# Side-chain swaps in a minibinder against ribosomal protein uS9

An acidic glutamate, set in a loop directly beside a basic arginine, marked the site examined here on small ribosomal subunit protein uS9 from Planctomycetia. The starting design was a 78-residue minibinder that met this surface with two helices.

Target sequence: MVAPKKDTLTGEALGTGRRKTSVARVRVRAGSGKVTINGRDLLHYFPRIEDQRNVLDALDLTGQREAVDVNIRVAGGGLTGQSGACKMGLARALISHNGELFGPLRDNNFLTRDSRMKERKKYGLRGARRGVQFSKR

Starting binder sequence: SMDARIREIVERSQAVGQRLLRNGRAARTPRKKHSVIVVARNNIAVLEKFEPKARSPRILRMVRRLLRFLRRLIRALQ

Predicted starting complex, target first:
């Protein structure tokens, strides 16, 4: 379903995500885990844990957090809508980067907009709470 | 410090591992089993990259325990 998109000049994998009025344009390349949003560090751009998780969960699930660098340009809407747009765009960019990731990302609902249903239905399948993100936790 | 970084990596991969266990138990088709295996392999690769860099015996034990878990999960799904 998701067609791979690469920048012909840089080779970076591309993905666009939308949520409400927010649009995120995501670039992924091989790297060491740097995540930049609108020129700022992820933790600085999204101070809320839930919004940070929207960006980091796909990277953690797929094992790519330590293997890629991510650059996002996002605009429109509020921070919550923007983080949702980033989640979708990153999932698409990761699939463009490595097509094997389509199944895992689809099966864990990174390609769907209904995060409320995902959290309720999938509680036993996944800890999407704060403790999963940075501590075991 | 490197051990602190590895501890964070292990903690993230432990959380993923719990999800993989649940998804693997629910996987009824080869396609879904393969999706779980792909994620497990990717996490194993990260852990293997950082394992030789662990200095603390406690951190090294956490890495090795998680590697054994993920490898067993893959074997169970194949």
């Amino acid at each position: 379903m998701v067609a791979p998109k690469k920048d012909t000049l840089t080779g970076e994998a591309l993905g666009t995500g939308r949520r409400k009025t927010s649009v995120a344009r995501v670039r992924v390349r091989a790297g060491s885990g740097k995540v930049t949003i609108n020129g700022r560090d992820l933790l600085h751009y999204f101070p809320r844990i839930e919004d940070q998780r929207n960006v980091l969960d796909a990277l953690d699930l797929t094992g790519q957090r330590e293997a890629v660098d991510v650059n996002i340009r996002v605009a429109g809407g509020g921070l919550t809508g923007q983080s949702g747009a980033c989640k979708m765009g990153l999932a698409r960019a990761l699939i463009s980067h490595n097509g094997e990731l389509f199944g895992p990302l689809r099966d864990n609902n990174f390609l769907t907009r209904d995060s409320r249903m995902k959290e309720r239905k999938k509680y036993g399948l996944r800890g999407a709470r704060r403790g999963v993100q940075f501590s075991k936790r | 410090s490197m051990d602190a970084r590895i501890r964070e990596i292990v903690e993230r991969s432990q959380a993923v591992g719990q999800r993989l266990l649940r998804n693997g138990r629910a996987a009824r088709t080869p396609r879904k089993k393969h999706s779980v295996i792909v994620v497990a392999r990717n996490n194993i690769a990260v852990l293997e990259k950082f394992e030789p860099k662990a200095r603390s015996p406690r951190i090294l034990r956490m890495v090795r325990r998680l590697l054994r878990f993920l490898r067993r999960l893959i074997r169970a799904l194949q």

All structures were predictions, and every effect on binding was computed from those models rather than measured.

The loop glutamate was target E66, which adjoined a helical stretch containing D60 and L61. A second part of the site included target E100, P104, R106, D107 and N108. In the starting complex, binder helix 1 ran from E66 past L61 to N108, while helix 2 ran back from D107 over P104 to E66. Each design carried a swap made on the incumbent, the best design up to that point, and was compared with it.

## F50->R

F50->R, in binder helix 2, left the ranking about where it was. The phenylalanine had rested against target E66, and the arginine formed a salt bridge with that residue instead. Elsewhere, binder R19 gained a hydrogen bond to target N108, while binder R12 lost its salt bridge to target D60. The gains and losses may have cancelled, and the starting design remained the incumbent.

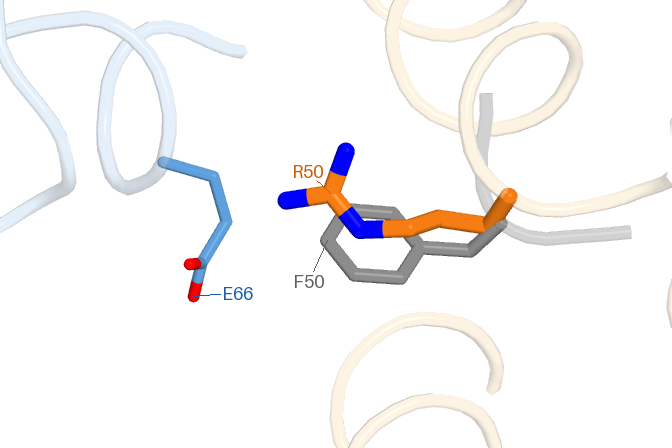
F50->R beside target E66, with the old side chain in gray, the new one in orange and target residues in blue. The close-ups each come from a single predicted structure, whose polar contacts are dashed; the description keeps to bonds found in a majority of the models.

## R12->H

With R12->H in helix 1, the design ranked lower. The arginine had lain against target D60 and R65 and formed salt bridges with D60 and E66, despite the like charge of R65 nearby. The histidine could not be placed reliably in the model, so its contacts were uncertain. Being shorter and mostly uncharged, it was probably a poor substitute between the acidic side chains.

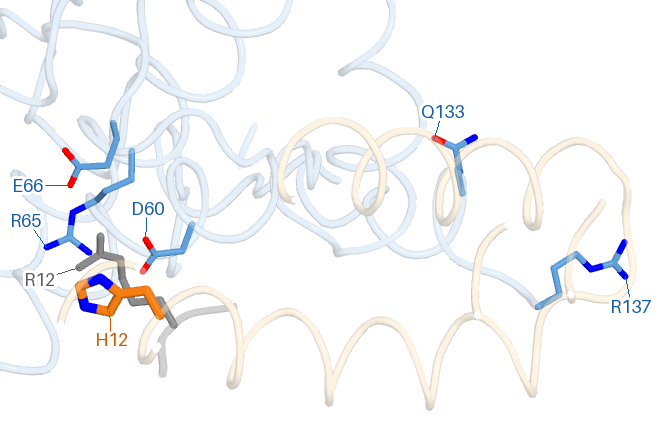
R12->H, shown with target residues including D60, R65 and E66.

## R12->N

R12->N also weakened the modelled interaction. The asparagine still touched target D60, but the salt bridges and the contact with target R65 were gone. A neutral amide removed any repulsion from R65, yet that relief apparently counted for less than the lost attraction to D60 and E66. R12 stayed in the incumbent.

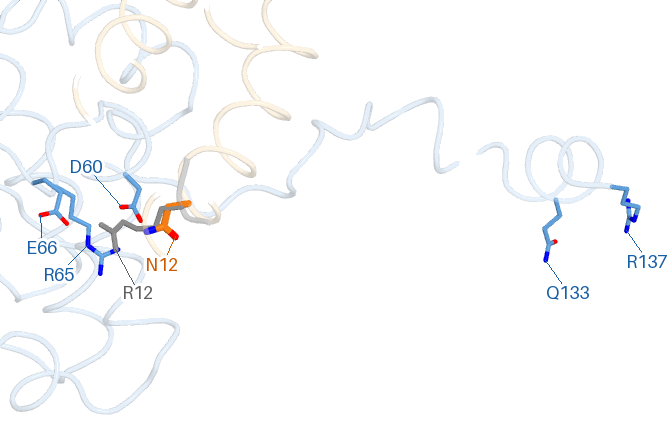
R12->N, with target D60, R65 and E66 among the residues drawn.

## S35->T

The helix 2 swap S35->T was predicted to diminish binding. The serine had sat against target P104 and hydrogen-bonded to target D107. Threonine preserved both interactions and also reached target G103, but binder R31, a turn away, lost its packing against target R106. The extra methyl group may have nudged this end of the helix out of position, and the swap was dropped.

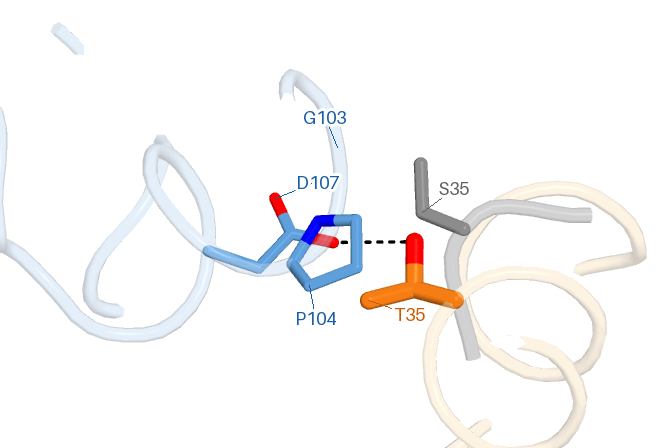
S35->T next to target G103, P104 and D107.

## N23->H

Predicted affinity was essentially unchanged by N23->H in helix 1. The asparagine had formed a hydrogen bond with target N108, and the histidine did the same. An imidazole ring, like an amide, can donate or accept hydrogen bonds, which was consistent with an even exchange. The incumbent was retained.

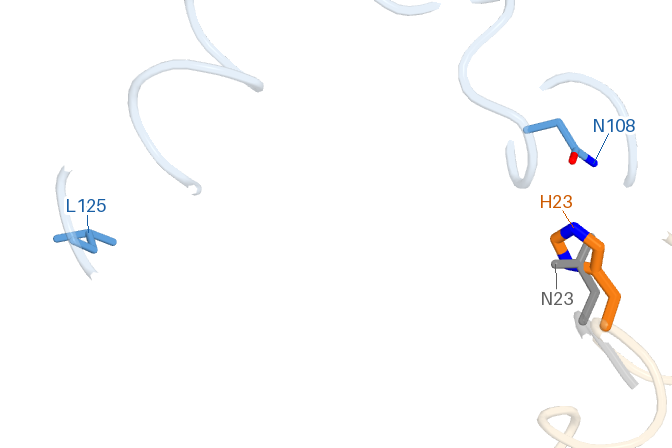
N23->H with target N108 and L125.

## N23->L

The N23->L design ranked level with the incumbent. Leucine has no polar side-chain atoms, so it gave up the hydrogen bond to target N108 and only grazed that residue. Binder R19, however, picked up a hydrogen bond to N108. This neighbor may have covered the loss, but the swap offered no advantage and was not kept.

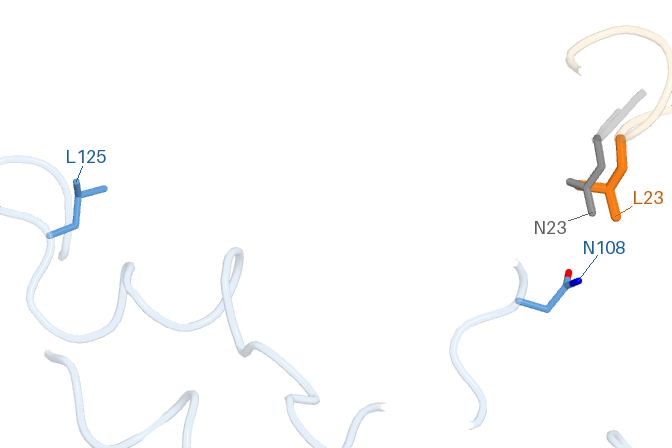
N23->L alongside target N108 and L125.

## N23->Q

N23->Q ranked higher and became the incumbent. Glutamine formed a hydrogen bond with target N108, just as asparagine had, so the contacts alone did not explain the gain. One possibility was that the additional methylene let the amide meet its partner with less strain. Glutamine also generally suits a helix better than asparagine does.

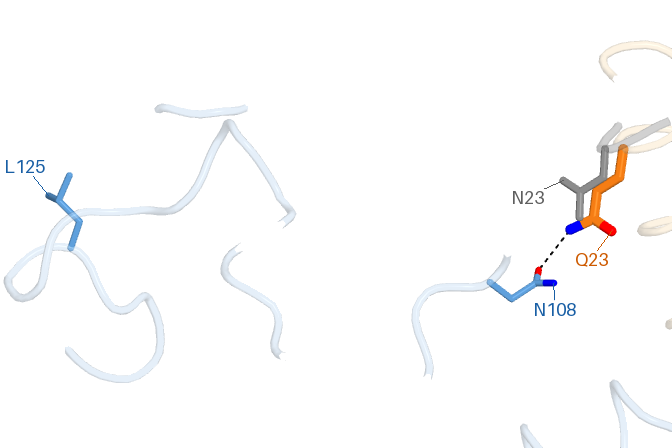
N23->Q, drawn with target N108 and L125.

## V39->A

Predicted affinity rose sharply with V39->A in helix 2. The valine had touched target L61 and P104, whereas the alanine touched only P104. Around it, new packing appeared between binder V16 and target D60, binder R19 and target N108, and binder S35 and target G103. Binder N42 lost its hydrogen bond to the backbone of target T62.

Because the smaller residue brought contacts on both helices, the branched valine had probably been propping the binder away from the surface. Alanine's strong preference for helices may also have helped. This design, carrying Q23 and A39, became the incumbent.

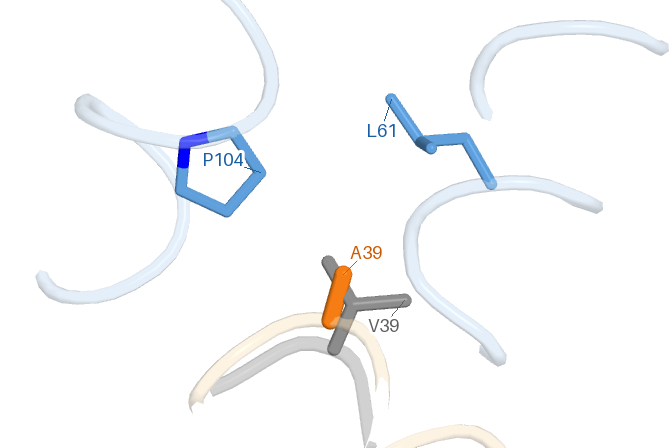
V39->A near target L61 and P104.

## S13->K

S13->K, in helix 1, made no appreciable difference to the ranking. The serine had no consistent contact with the target, and the lysine formed a salt bridge with target E66. Binder R19 also gained a salt bridge to target D57 and a contact with target L61.

In exchange, binder R5 lost its own salt bridge to E66, and the packing of binder R12 against target D60 and of binder V16 against L61 disappeared. The lysine thus seemed to displace an existing partner of E66 more than to add one. The incumbent kept S13.

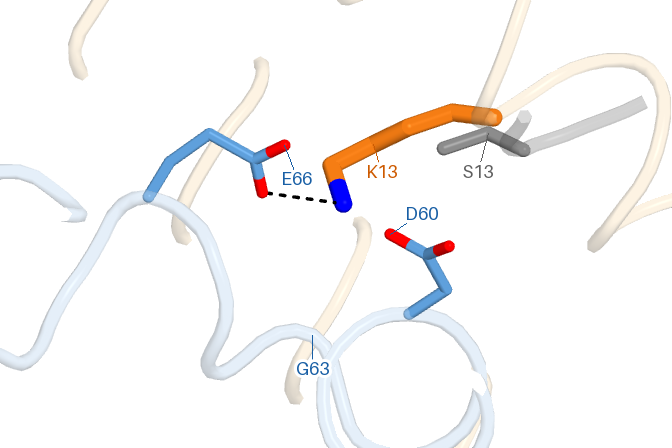
S13->K with target D60, G63 and E66.

## R19->I

The modelled interaction was about as strong after R19->I in helix 1 as before. In the incumbent, the arginine lay against target N108 and hydrogen-bonded to it, while the isoleucine made only marginal contact there. Binder N42 also lost a hydrogen bond to target Q64. These interactions apparently contributed little on balance, perhaps because binder Q23 still engaged N108. The swap was not carried forward.

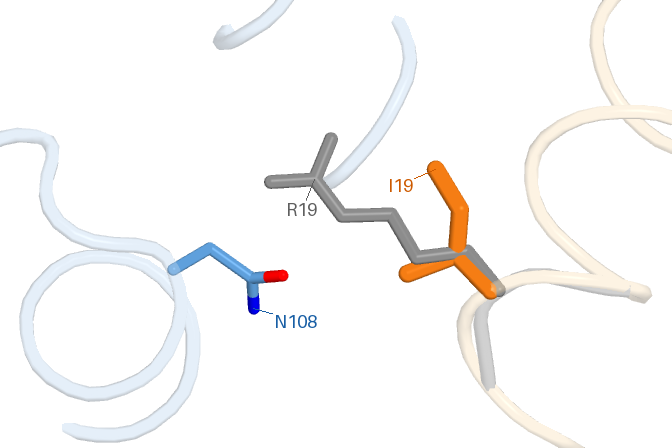
R19->I beside target N108, with the old binder superimposed on the new pose.

## V46->Y

V46->Y, in helix 2, ranked far worse than the incumbent. Both valine and tyrosine lay against target G63 and E66, so the larger side chain found no new partner. The only contact lost was between binder R31 and target R106, well along the helix. The contacts did not fully account for so large a drop, although a bulky ring pressed against the target loop could have tilted helix 2.

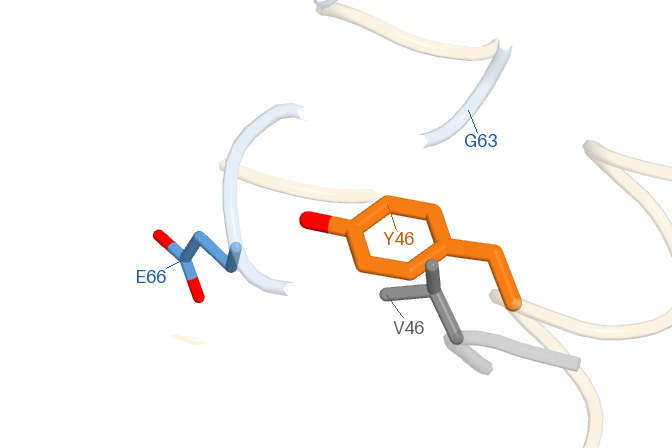
V46->Y against target G63 and E66.

## A15->M

A15->M had no evident effect on predicted binding. Neither the alanine nor the methionine made lasting contact with the target from this helix 1 position. Both residues are comfortable in a helix, and with no target surface engaged, the longer side chain presumably had little to offer. The incumbent stood.

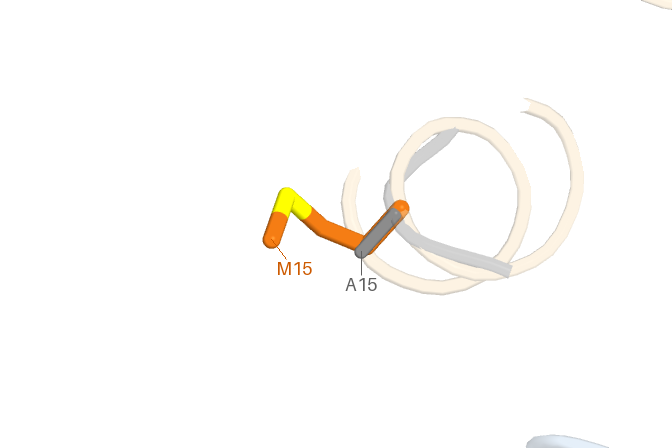
A15->M, with no target residue close enough to be drawn.

## R12->Q

With R12->Q, predicted affinity fell steeply. The glutamine kept the contact with target R65 but lost the packing against target D60 and the salt bridges to D60 and E66. Binder V46 also came away from E66. Glutamine reaches farther than asparagine but is equally neutral, so the result again suggested that this position needed a positive charge.

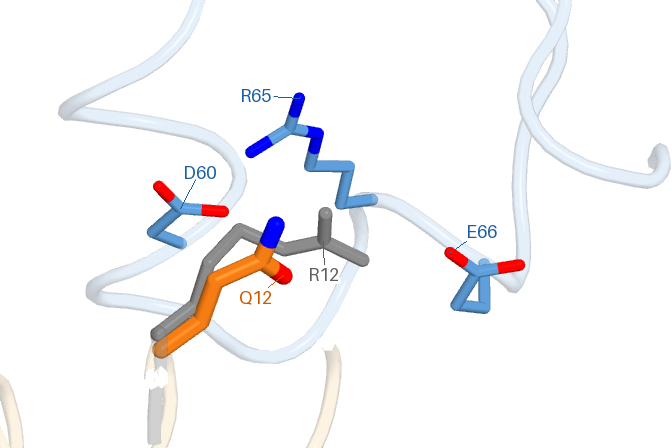
R12->Q with target D60, R65 and E66.

## V38->F

V38->F, in helix 2, was predicted to diminish binding substantially. The valine had nestled against target E100 and P104, and the phenylalanine added target L101 to these. Binder S35 and N42 gained hydrogen bonds to the backbone of target G103 and T62, respectively.

At the same time, binder S35 lost its packing against P104, binder R31 parted from target R106, and binder N42 lost its hydrogen bond to target Q64. The ring appeared to have reseated helix 2 in a less favorable position, which the new contacts did not offset. V38 was retained.

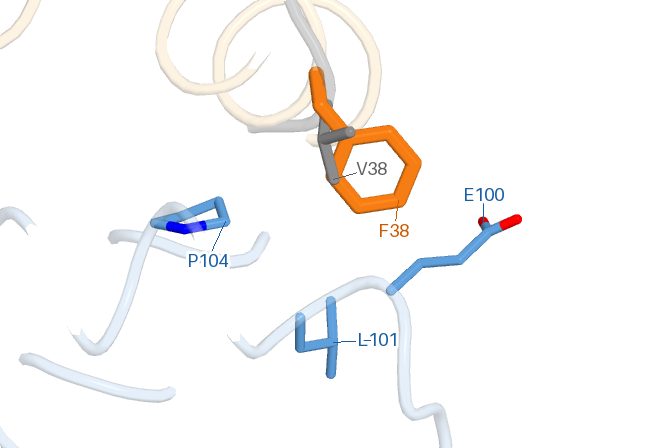
V38->F near target E100, L101 and P104.

## S35->Y

The modelled interaction became much weaker with S35->Y. The tyrosine lay across target G103, P104 and D107 but did not reproduce the serine's hydrogen bond to D107. Binder R31 lost its packing against target R106, as did binder R12 against target D60. Since threonine had preserved the hydrogen bond and still ranked lower, added bulk was the likeliest common cause, and the incumbent kept its serine.

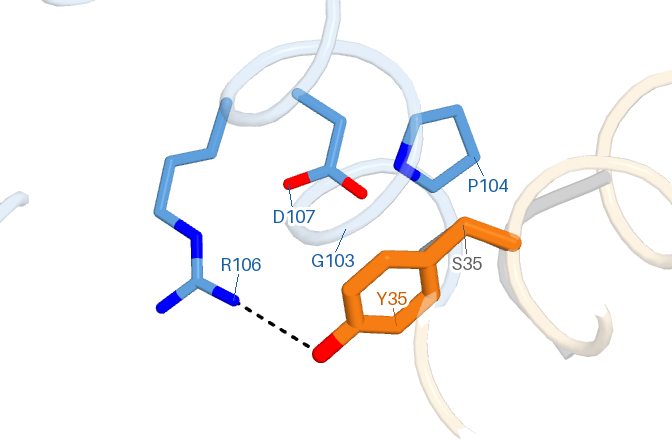
S35->Y with target G103, P104, R106 and D107.

## K32->H

K32->H, in helix 2, ranked neither better nor worse to any clear degree. The lysine had only brushed target D107, and the histidine did likewise, while binder R12 lost its packing against target D60. The lysine had formed no salt bridge with D107, which may explain why its charge was dispensable. The swap was not adopted.

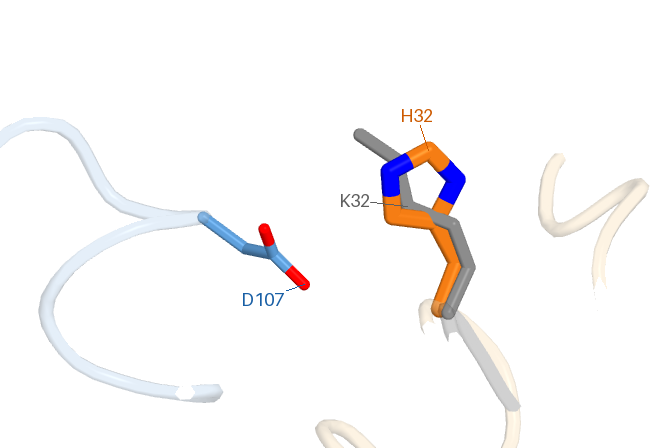
K32->H beside target D107.

## R12->W

R12->W ranked far lower than the incumbent. The tryptophan lay against target D60 and R65, as the arginine had, but could not form the salt bridges to D60 and E66. Binder N42 also lost its hydrogen bond to target Q64. Covering the same residues with a large neutral side chain was evidently insufficient, which supported charge pairing as the main contribution of R12.

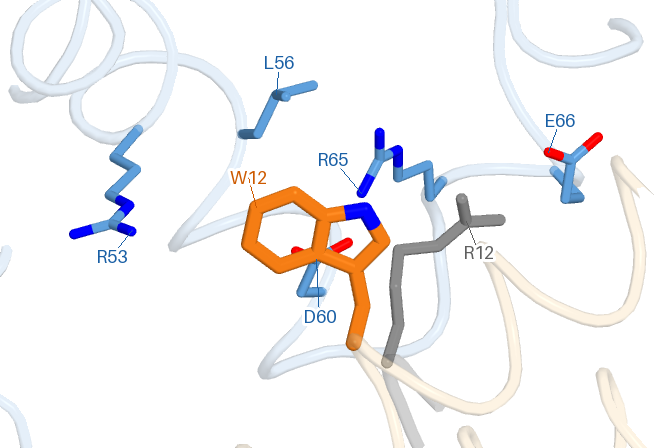
R12->W, with target residues including D60, R65 and E66.

## The design carrying N23->Q/V39->A

The best design overall combined N23->Q/V39->A. It ranked far higher than the starting design, and its interface was predicted with confidence.

Final binder sequence: SMDARIREIVERSQAVGQRLLRQGRAARTPRKKHSVIVAARNNIAVLEKFEPKARSPRILRMVRRLLRFLRRLIRALQ

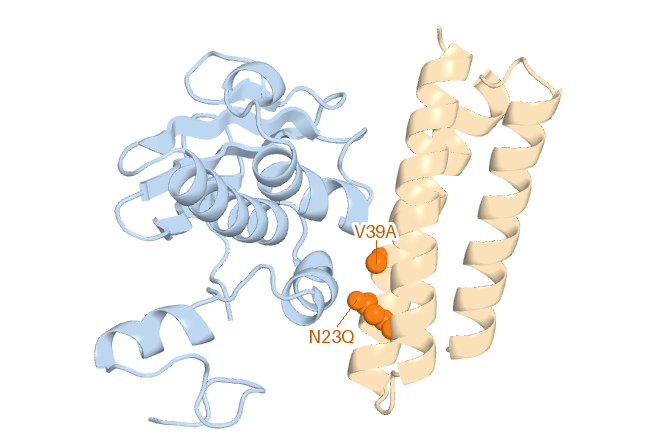
The whole final complex, with the target in pale blue, the binder in pale orange and the side chains changed by N23->Q/V39->A as orange spheres.

## What the predictions favored at this site

On binder helix 1, the predictions favored arginine at position 12, bridging target D60 and E66. Histidine, asparagine, glutamine and tryptophan all ranked lower there. At position 23, glutamine was the preferred partner for target N108. Binder R5, I9 and V16 lined the surface from target E66 to L61, and binder R31, N42 and N43 supplied polar contacts from helix 2, although none of these was tested by a swap.

On helix 2, the models favored small side chains: serine at 35 to hydrogen-bond with target D107, valine at 38 and alanine at 39 against target P104, and valine at 46 against target G63 and E66. Larger residues at 35, 38 and 46 lowered predicted affinity even when they touched more of the target, and each disturbed the contact between binder R31 and target R106.

Binder positions 13, 15, 19, 32 and 50 tolerated the swaps tried, and new positive charges aimed at target E66 brought no net predicted gain. Overall, the predictions favored keeping the charge at position 12 and avoiding bulk on the face of helix 2 that lay closest to the target.